The target is the tRNA (N6-threonylcarbamoyladenosine(37)-N6)-methyltransferase TrmO from Methanobacteriaceae.

Target sequence, possibly a single domain: MKSNLRDIMDEEIIFRPIGYVQSPYDDVDNMPKSTRQSGDVEAKMIINEEYIESMSSMKAGEEYMVLFYFHKSKGFKQRVPFMGNGPIKGLFSTHAPNRPNPIGVSTIRIKEIDGNVITFTGVDMLDGTPVLDIKDIL

Starting nanobody, numbered sequentially along the chain: QVQLVETGGGLVQAGGSLRLSCATSGFISSTYDVGWYRQAPGKERELVASISFFGRTNYADSVKGRFTISRDNAKNTISLEMNSLKPDDTAVYYCNIYLASLGGLNNWGQGTQVTVSS

Predicted starting complex, target first:
């Protein structure tokens, strides 16, 4: 039986979260604001304990790349205002979170690791955000 | 959220230069686009320049070749060097951060006035 590229495009690709975020940001409409003198807002990643050995070389003070899911994203448009208020661009030339596969990528800085719990700064994420993967920085 | 404070505005004669600076209260993520917008009286706010974490820049056609955006991630600052200023550049200039990880919110500064006299 011949394979073809259309069969590949019809298949679903399933990712399972490796953990989730706990943060003070519980809704996009009710975002807390930092004070003028506040430092970085801390959040926690709770990693499934089955992956604790995969965390074994991570240390406080280091930066890592996190892939996460915009779990509250709904739909998308193929052309959107750049940065929400700029010129109209094709979606893939923007960082807009509403996308066909709403995957986010961000660098974080580790403040503390306690067992399967990573305390981090460097990006504001919604509470409950599923974590898909963690990689070394590029 | 990161707080933004613009400085460097003022009155300048046509052909002159100004440098705007935007100080932030915290770390700016590699996923955040940052930029400068301006709003002249009676006009819509427009994107003037943007810069990504890795240095990709975008400029409005009206300022290309005259304005340069930069960011210093170590100092958490965003700057706009404005040269060959024209009266049409008169506006309030706003620093902005696009927060993709929070659903695409914009975080704005208070604005700084730039006035270019002929």
């Amino acid at each position: 039986m011949k394979s073809n590229l259309r069969d590949i495009m019809d298949e679903e690709i399933i990712f399972r979260p490796i953990g989730y975020v706990q943060s003070p940001y519980d809704d996009v409409d009710n975002m807390p604001k930092s004070t003028r003198q506040s430092g970085d807002v801390e959040a926690k990643m709770i990693i499934n304990e089955e992956y604790i050995e995969s965390m074994s070389s991570m240390k406080a003070g280091e930066e890592y790349m996190v892939l996460f899911y915009f779990h509250k994203s709904k739909g998308f448009k193929q052309r959107v205002p750049f940065m929400g208020n700029g010129p109209i661009k094709g979606l893939f030339s923007t960082h807009a979170p509403n996308r066909p596969n709403p995957i986010g990528v961000s660098t974080i800085r580790i403040k503390e690791i306690d067992g399967n719990v990573i305390t981090f700064t460097g990006v504001d994420m919604l509470d409950g955000t599923p974590v898909l993967d963690i990689k070394d920085i590029l | 959220q990161v707080q933004l404070v613009e400085t460097g505005g003022g009155l300048v004669q046509a052909g002159g230069s100004l440098r705007l600076s935007c100080a932030t209260s915290g770390f700016i993520s590699s996923t955040y686009d940052v930029g400068w917008y301006r709003q002249a009286p009676g006009k819509e706010r427009e994107l003037v320049a943007s810069i990504s974490f890795f240095g990709r820049t975008n400029y409005a056609d009206s300022v290309k070749g005259r304005f340069t955006i930069s960011r210093d991630n170590a100092k958490n600052t965003i700057s706009l060097e404005m040269n060959s200023l024209k009266p049409d550049d008169t506006a309030v200039y706003y620093c902005n951060i696009y927060l993709a990880s929070l659903g695409g919110l914009n975080n704005w500064g208070q604005g700084t006035q730039v006035t270019v006299s002929s």

Every structure and binding outcome here is a computational prediction, not a measurement.

## Round 1: L105K

L105K is worth a look, because it leaves predicted binding about where it starts. The binder's Leu105, in CDR3, rests against target Met31. Lysine instead forms a salt bridge with target Asp29 and a hydrogen bond to the Val28 backbone. These polar contacts may only repay the lost hydrophobic one. The starting design remains the current lead.

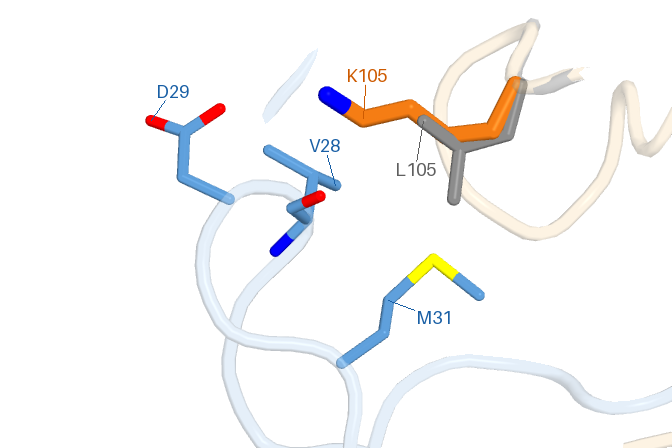
L105K near target Val28, Asp29 and Met31, with the old side chain gray, the new one orange and target residues blue. Each close-up shows one of several predicted models, with close polar atoms joined by dashes; the text follows the consensus of the predictions, so the two can differ.

## Round 2: T31Y, L99Q, G103R

Against the current lead, the predicted binding outcome for T31Y, L99Q and G103R is a gain. In CDR1, Tyr31 keeps threonine's packing on target Val105 and Ser106 and adds a hydrogen bond from its backbone to His95. In CDR3, Leu99 has no steady partner, whereas glutamine hydrogen-bonds to target Asp124 and the Val123 backbone. Arg103 forms a salt bridge with target Asp27, where glycine only grazes the surface.

An amide and a cation plausibly suit this acidic region, but the pose also shifts, and no single substitution can take the credit. All three are carried forward.

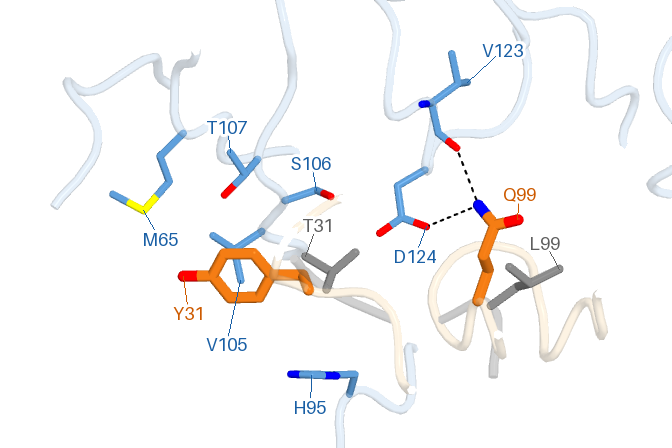
T31Y and L99Q with target Met65, His95, Val105, Ser106, Thr107, Val123 and Asp124.

## Round 3: Y31K, L105K

The computed outcome of Y31K with L105K is a large loss of binding. Lys31 gives up tyrosine's contacts with target His95, Val105 and Ser106 and lies against Gly122. Lys105 loses leucine's packing, now on target Tyr25, and this time only brushes Asp29 and Asn30. The pose shifts, pulling binder Phe27 from target Asp40, Glu63 and Arg109. Since L105K alone is neutral in round 1, suspicion falls on losing the ring at 31, though the background differs. Neither is kept.

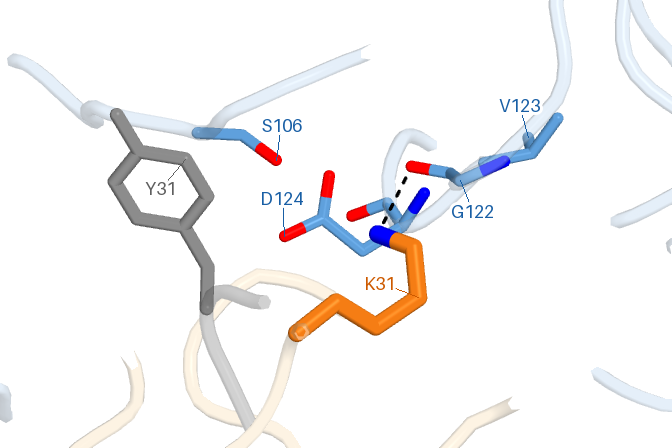
Y31K, with the old binder laid onto the new pose, beside target Ser106, Gly122, Val123 and Asp124.

## Round 4: R56K, N58W, S101G

The variant with R56K, N58W and S101G is predicted to bind less strongly than the current lead. Binder position 56, in CDR2, has no steady contact as either residue. Nearby, Trp58 exchanges asparagine's hydrogen bond to target Lys89 for packing on Phe82 and Pro87. In CDR3, Gly101 loses serine's packing on target Phe70 and Asp124 but bonds to Asp124 through its backbone. Either exchange could be the cost, and the lead is unchanged.

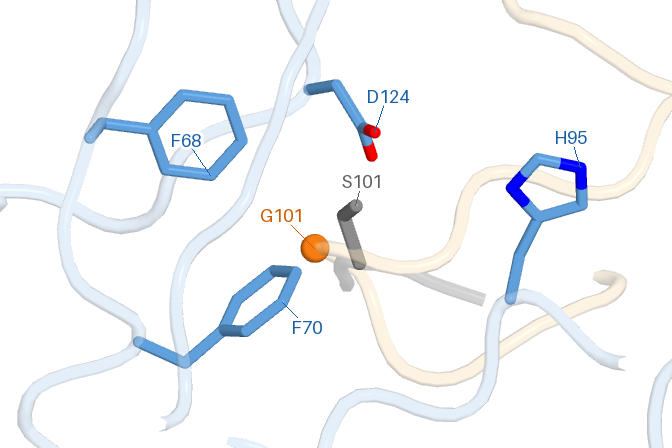
S101G with target Phe68, Phe70, His95 and Asp124.

## Round 5: F27Y, D33S, G35A

For F27Y, D33S and G35A together, the predicted binding outlook is strongly negative. The variant has no reliable modelled pose, so only the old CDR1 contacts can be read. Binder Phe27 lies across target Glu63, Thr107 to Arg109, Thr121 and Gly122. Binder Asp33 hydrogen-bonds to target His95 and packs on Met83, which Gly35 just reaches. An added hydroxyl, a lost carboxylate or an extra methyl could each disturb this fit. All are dropped.

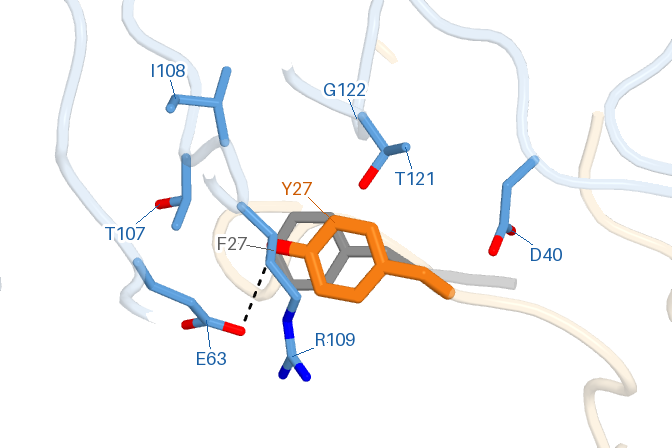
F27Y with target Asp40, Glu63, Thr107, Ile108, Arg109, Thr121 and Gly122.

## Round 6: N58Y

N58Y deserves attention, because it sharply impairs predicted binding. Like tryptophan in round 4, tyrosine packs on target Phe82 and Pro87 and gives up the hydrogen bond to Lys89. Binder Gln99 also loses its bond to the target's Val123 backbone. This lone substitution suggests that a compact polar partner for Lys89 is worth more here than aromatic packing. Asn58 stays.

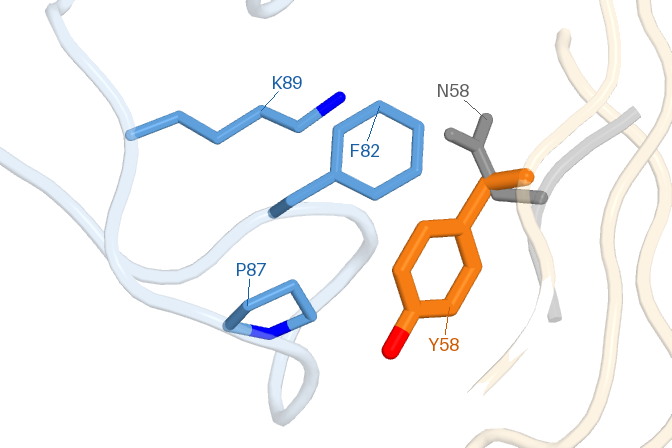
N58Y with target Phe82, Pro87 and Lys89.

## Round 7: Q99D, R103G

Relative to the current lead, Q99D with R103G gives a large predicted loss in binding. No dependable pose emerges. The pair removes the glutamine that bonds to target Val123 and Asp124, and the arginine that pairs with target Asp27. Aspartate at 99 would also bring negative charge toward Asp124, so repulsion may add to the damage. Neither is kept.

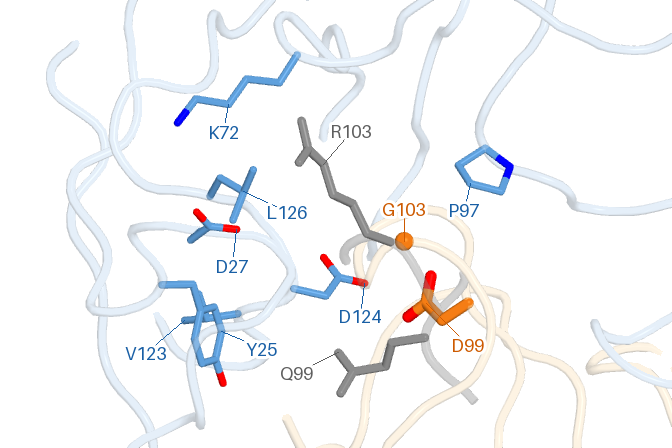
Q99D and R103G with target Tyr25, Asp27, Lys72, Pro97, Val123, Asp124 and Leu126.

## Round 8: L102Q

The modelled outcome of L102Q is a large loss of binding. The binder's Leu102, in CDR3, packs on target Tyr25, Asp124 and Met125. Glutamine moves over to target Val28, Phe70, Lys72 and Leu126 without gaining a hydrogen bond. Binder Tyr37 and Gln99 lose their bonds to the target backbone too. Leucine probably anchors the loop in a largely hydrophobic site that an amide serves poorly, and it stays.

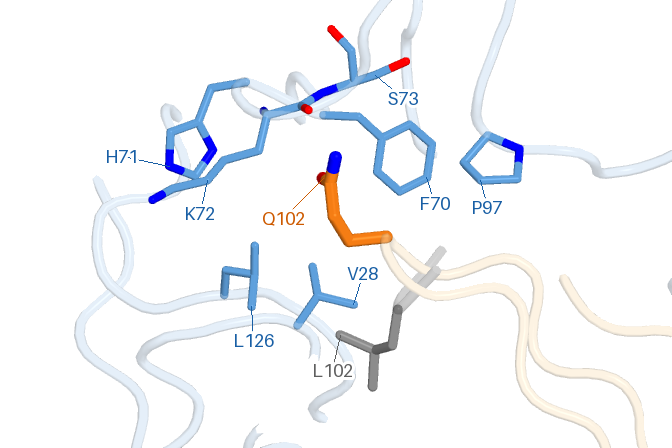
L102Q with target Val28, Phe70, His71, Lys72, Ser73, Pro97 and Leu126.

## Round 9: N106S

The N106S variant is predicted to bind more strongly than the current lead. Neither side chain at this CDR3 position holds a steady target contact in this pose. The only addition lies elsewhere, a hydrogen bond from the backbone of binder Gln1 to target Asp40. The local contacts do not explain the gain. Ser106 is carried forward.

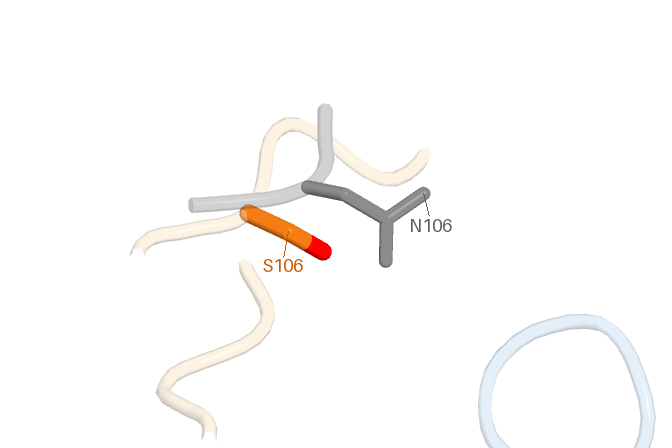
N106S, with no target residue close enough to be drawn.

## Round 10: F54Y, N58D

For F54Y with N58D, the predicted binding outlook is neutral. In CDR2, Tyr54 loosens phenylalanine's packing on target Leu138. Asp58 turns the hydrogen bond to target Lys89 into a salt bridge, but binder Arg56 now sits close to that same positive charge. Gains and costs may cancel. The result fits a preference for a small polar residue at 58, and the lead is unchanged.

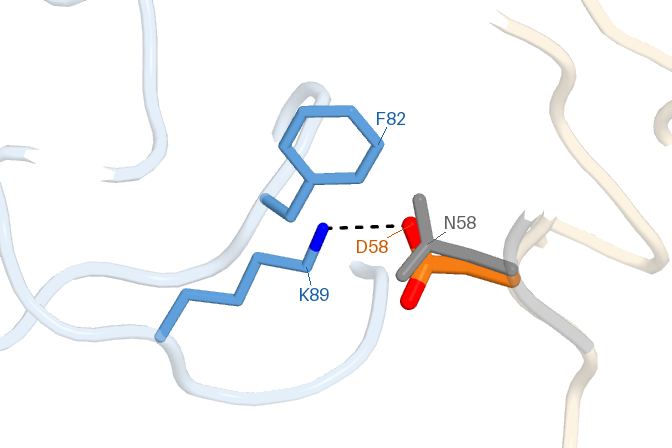
N58D with target Phe82 and Lys89.

## Round 11: G26S, L102F

G26S with L102F is worth examining, because it greatly weakens predicted binding. In CDR1, Ser26 gains a hydrogen bond to target Asp40, which glycine scarcely reaches. Phe102 keeps leucine's contacts with target Tyr25 and Leu126 but loses Asp124 and Met125. The pose shifts, and binder Phe27 leaves target Thr107 and Ile108. A flat ring may fit leucine's site badly, or position 26 may need glycine's flexibility. Both are dropped.

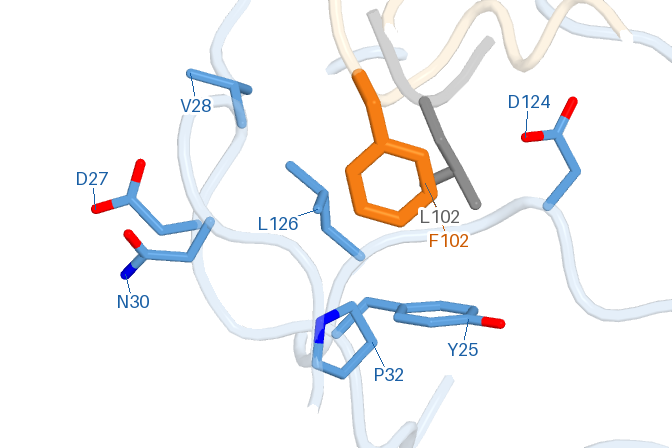
L102F with target Tyr25, Asp27, Val28, Asn30, Pro32, Asp124 and Leu126.

## Round 12: S52M, S101G

Compared with the current lead, the computed binding outcome for S52M and S101G is a gain. Ser52, in CDR2, has no steady contact, while methionine reaches target Phe82, Met83 and His95, a patch suited to a long, flexible, nonpolar chain. Gly101 again trades serine's contacts with target Phe70 and Asp124 for a backbone bond to Asp124.

The pose shifts: binder Tyr31 gains a hydrogen bond to target Glu63, while binder Phe27 leaves Glu63 and Thr107. Since S101G appears in both a losing and a winning set, Met52 is the likelier driver, but it is not tested alone. Both are carried forward.

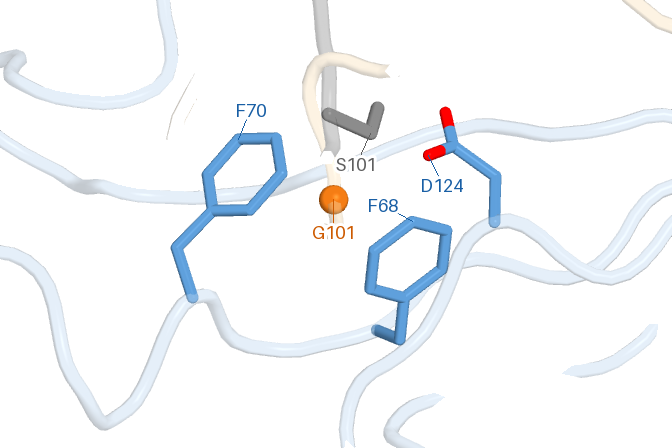
S101G with target Phe68, Phe70 and Asp124.

## Round 13: Y31D, D33A, L105F

The predicted outcome of Y31D, D33A and L105F is a large loss of binding. The variant finds no trustworthy pose. In the lead, binder Tyr31 bonds to target Glu63 and packs on Thr107, Arg109 and Gly122. Aspartate would shrink that surface and could repel Glu63. Ala33 cannot keep the side-chain bond to target His95, and Phe105 replaces the leucine resting on target Met31. Their effects cannot be separated, and none is kept.

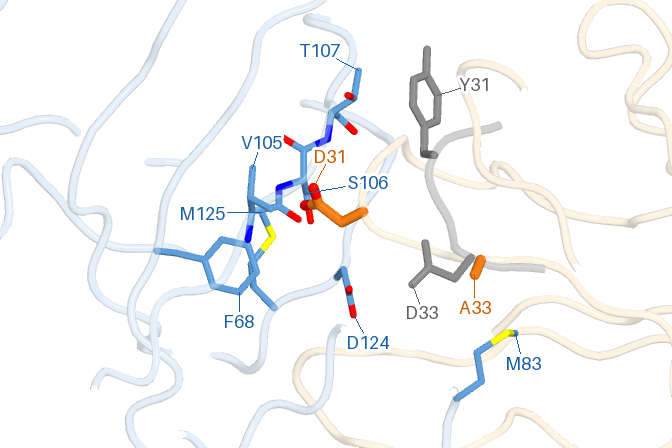
Y31D and D33A, with the variant laid onto the earlier design's pose, beside target Phe68, Met83, Val105, Ser106, Thr107, Asp124 and Met125.

## Round 14: F53K, L102Y

The variant with F53K and L102Y is expected to bind far less strongly than the current lead. In CDR2, Lys53 keeps phenylalanine's contact with target His95 but swaps packing on Val105 for a bond to its backbone. Tyr102 leaves target Tyr25 and Met125, spreads toward Phe70, and bonds to the His71 and Lys72 backbone. The pose shifts, and binder Tyr31 loses its bond to target Glu63. The new hydrogen bonds apparently do not make up for the displaced packing. Both are dropped.

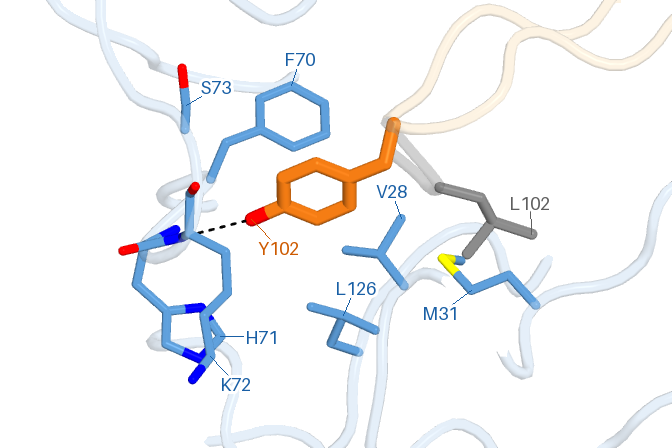
L102Y with target Val28, Met31, Phe70, His71, Lys72, Ser73 and Leu126.

## Round 15: Q99K

For Q99K, the predicted binding outlook is strongly negative. Binder Gln99 bonds to the target's Val123 backbone and packs on Asp124. Lysine might seem a natural partner for that aspartate, yet no credible pose results. With round 7, this suggests that the site favors a neutral amide over either charge. Gln99 stays.

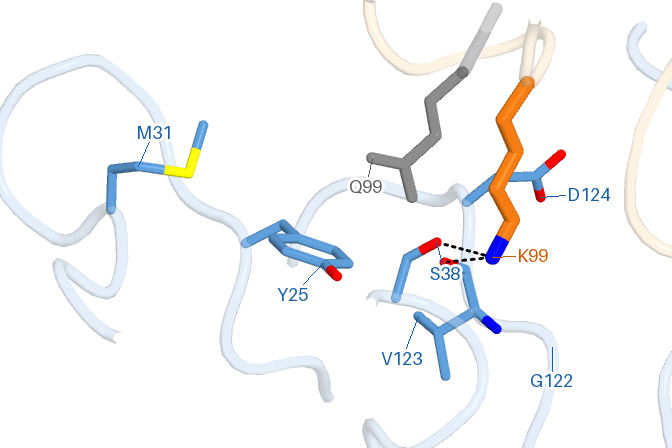
Q99K with target Tyr25, Met31, Ser38, Gly122, Val123 and Asp124.

## What the predictions favor

The best design comes from round 12 and carries T31Y, S52M, L99Q, S101G, G103R and N106S. Its modelled interface is confident, and its predicted binding is far better than the starting nanobody's.

Final sequence: QVQLVETGGGLVQAGGSLRLSCATSGFISSYYDVGWYRQAPGKERELVASIMFFGRTNYADSVKGRFTISRDNAKNTISLEMNSLKPDDTAVYYCNIYQAGLRGLSNWGQGTQVTVSS

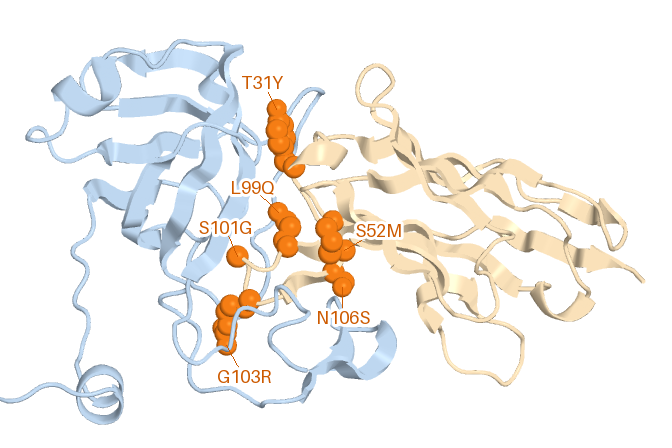
The final complex, with the target pale blue, the binder pale orange and side chains that differ from the start as orange spheres.

The predictions favor a CDR3 fitted closely to target residues 123 to 126. Binder position 99 wants a neutral amide for the Val123 backbone, and the backbone at 100 and 101 bonds to Asp124. Position 102 wants leucine against target Tyr25, Met31, Met125 and Leu126. Arg103 finishes against target Lys72 and Leu126, without its earlier salt bridge, and Ser106 finishes bonded to target Asn85.

In CDR1 and CDR2, the models favor tyrosine at 31 to cover target Thr107, Arg109 and Gly122 while bonding to Glu63. They also favor aspartate at 33 for target His95, surrounded by the nonpolar Met52, Phe53 and Phe54. These preferences rest on combined substitutions and are less certain.

The clearest things to avoid, each costly alone in the predictions, are lysine at 99, glutamine at 102 and tyrosine at 58. Position 58 seems best kept small and polar, although its Lys89 bond is absent from the final pose. Charges at 31, aspartate at 99 and rings at 102 appear only in losing combinations and also warrant caution.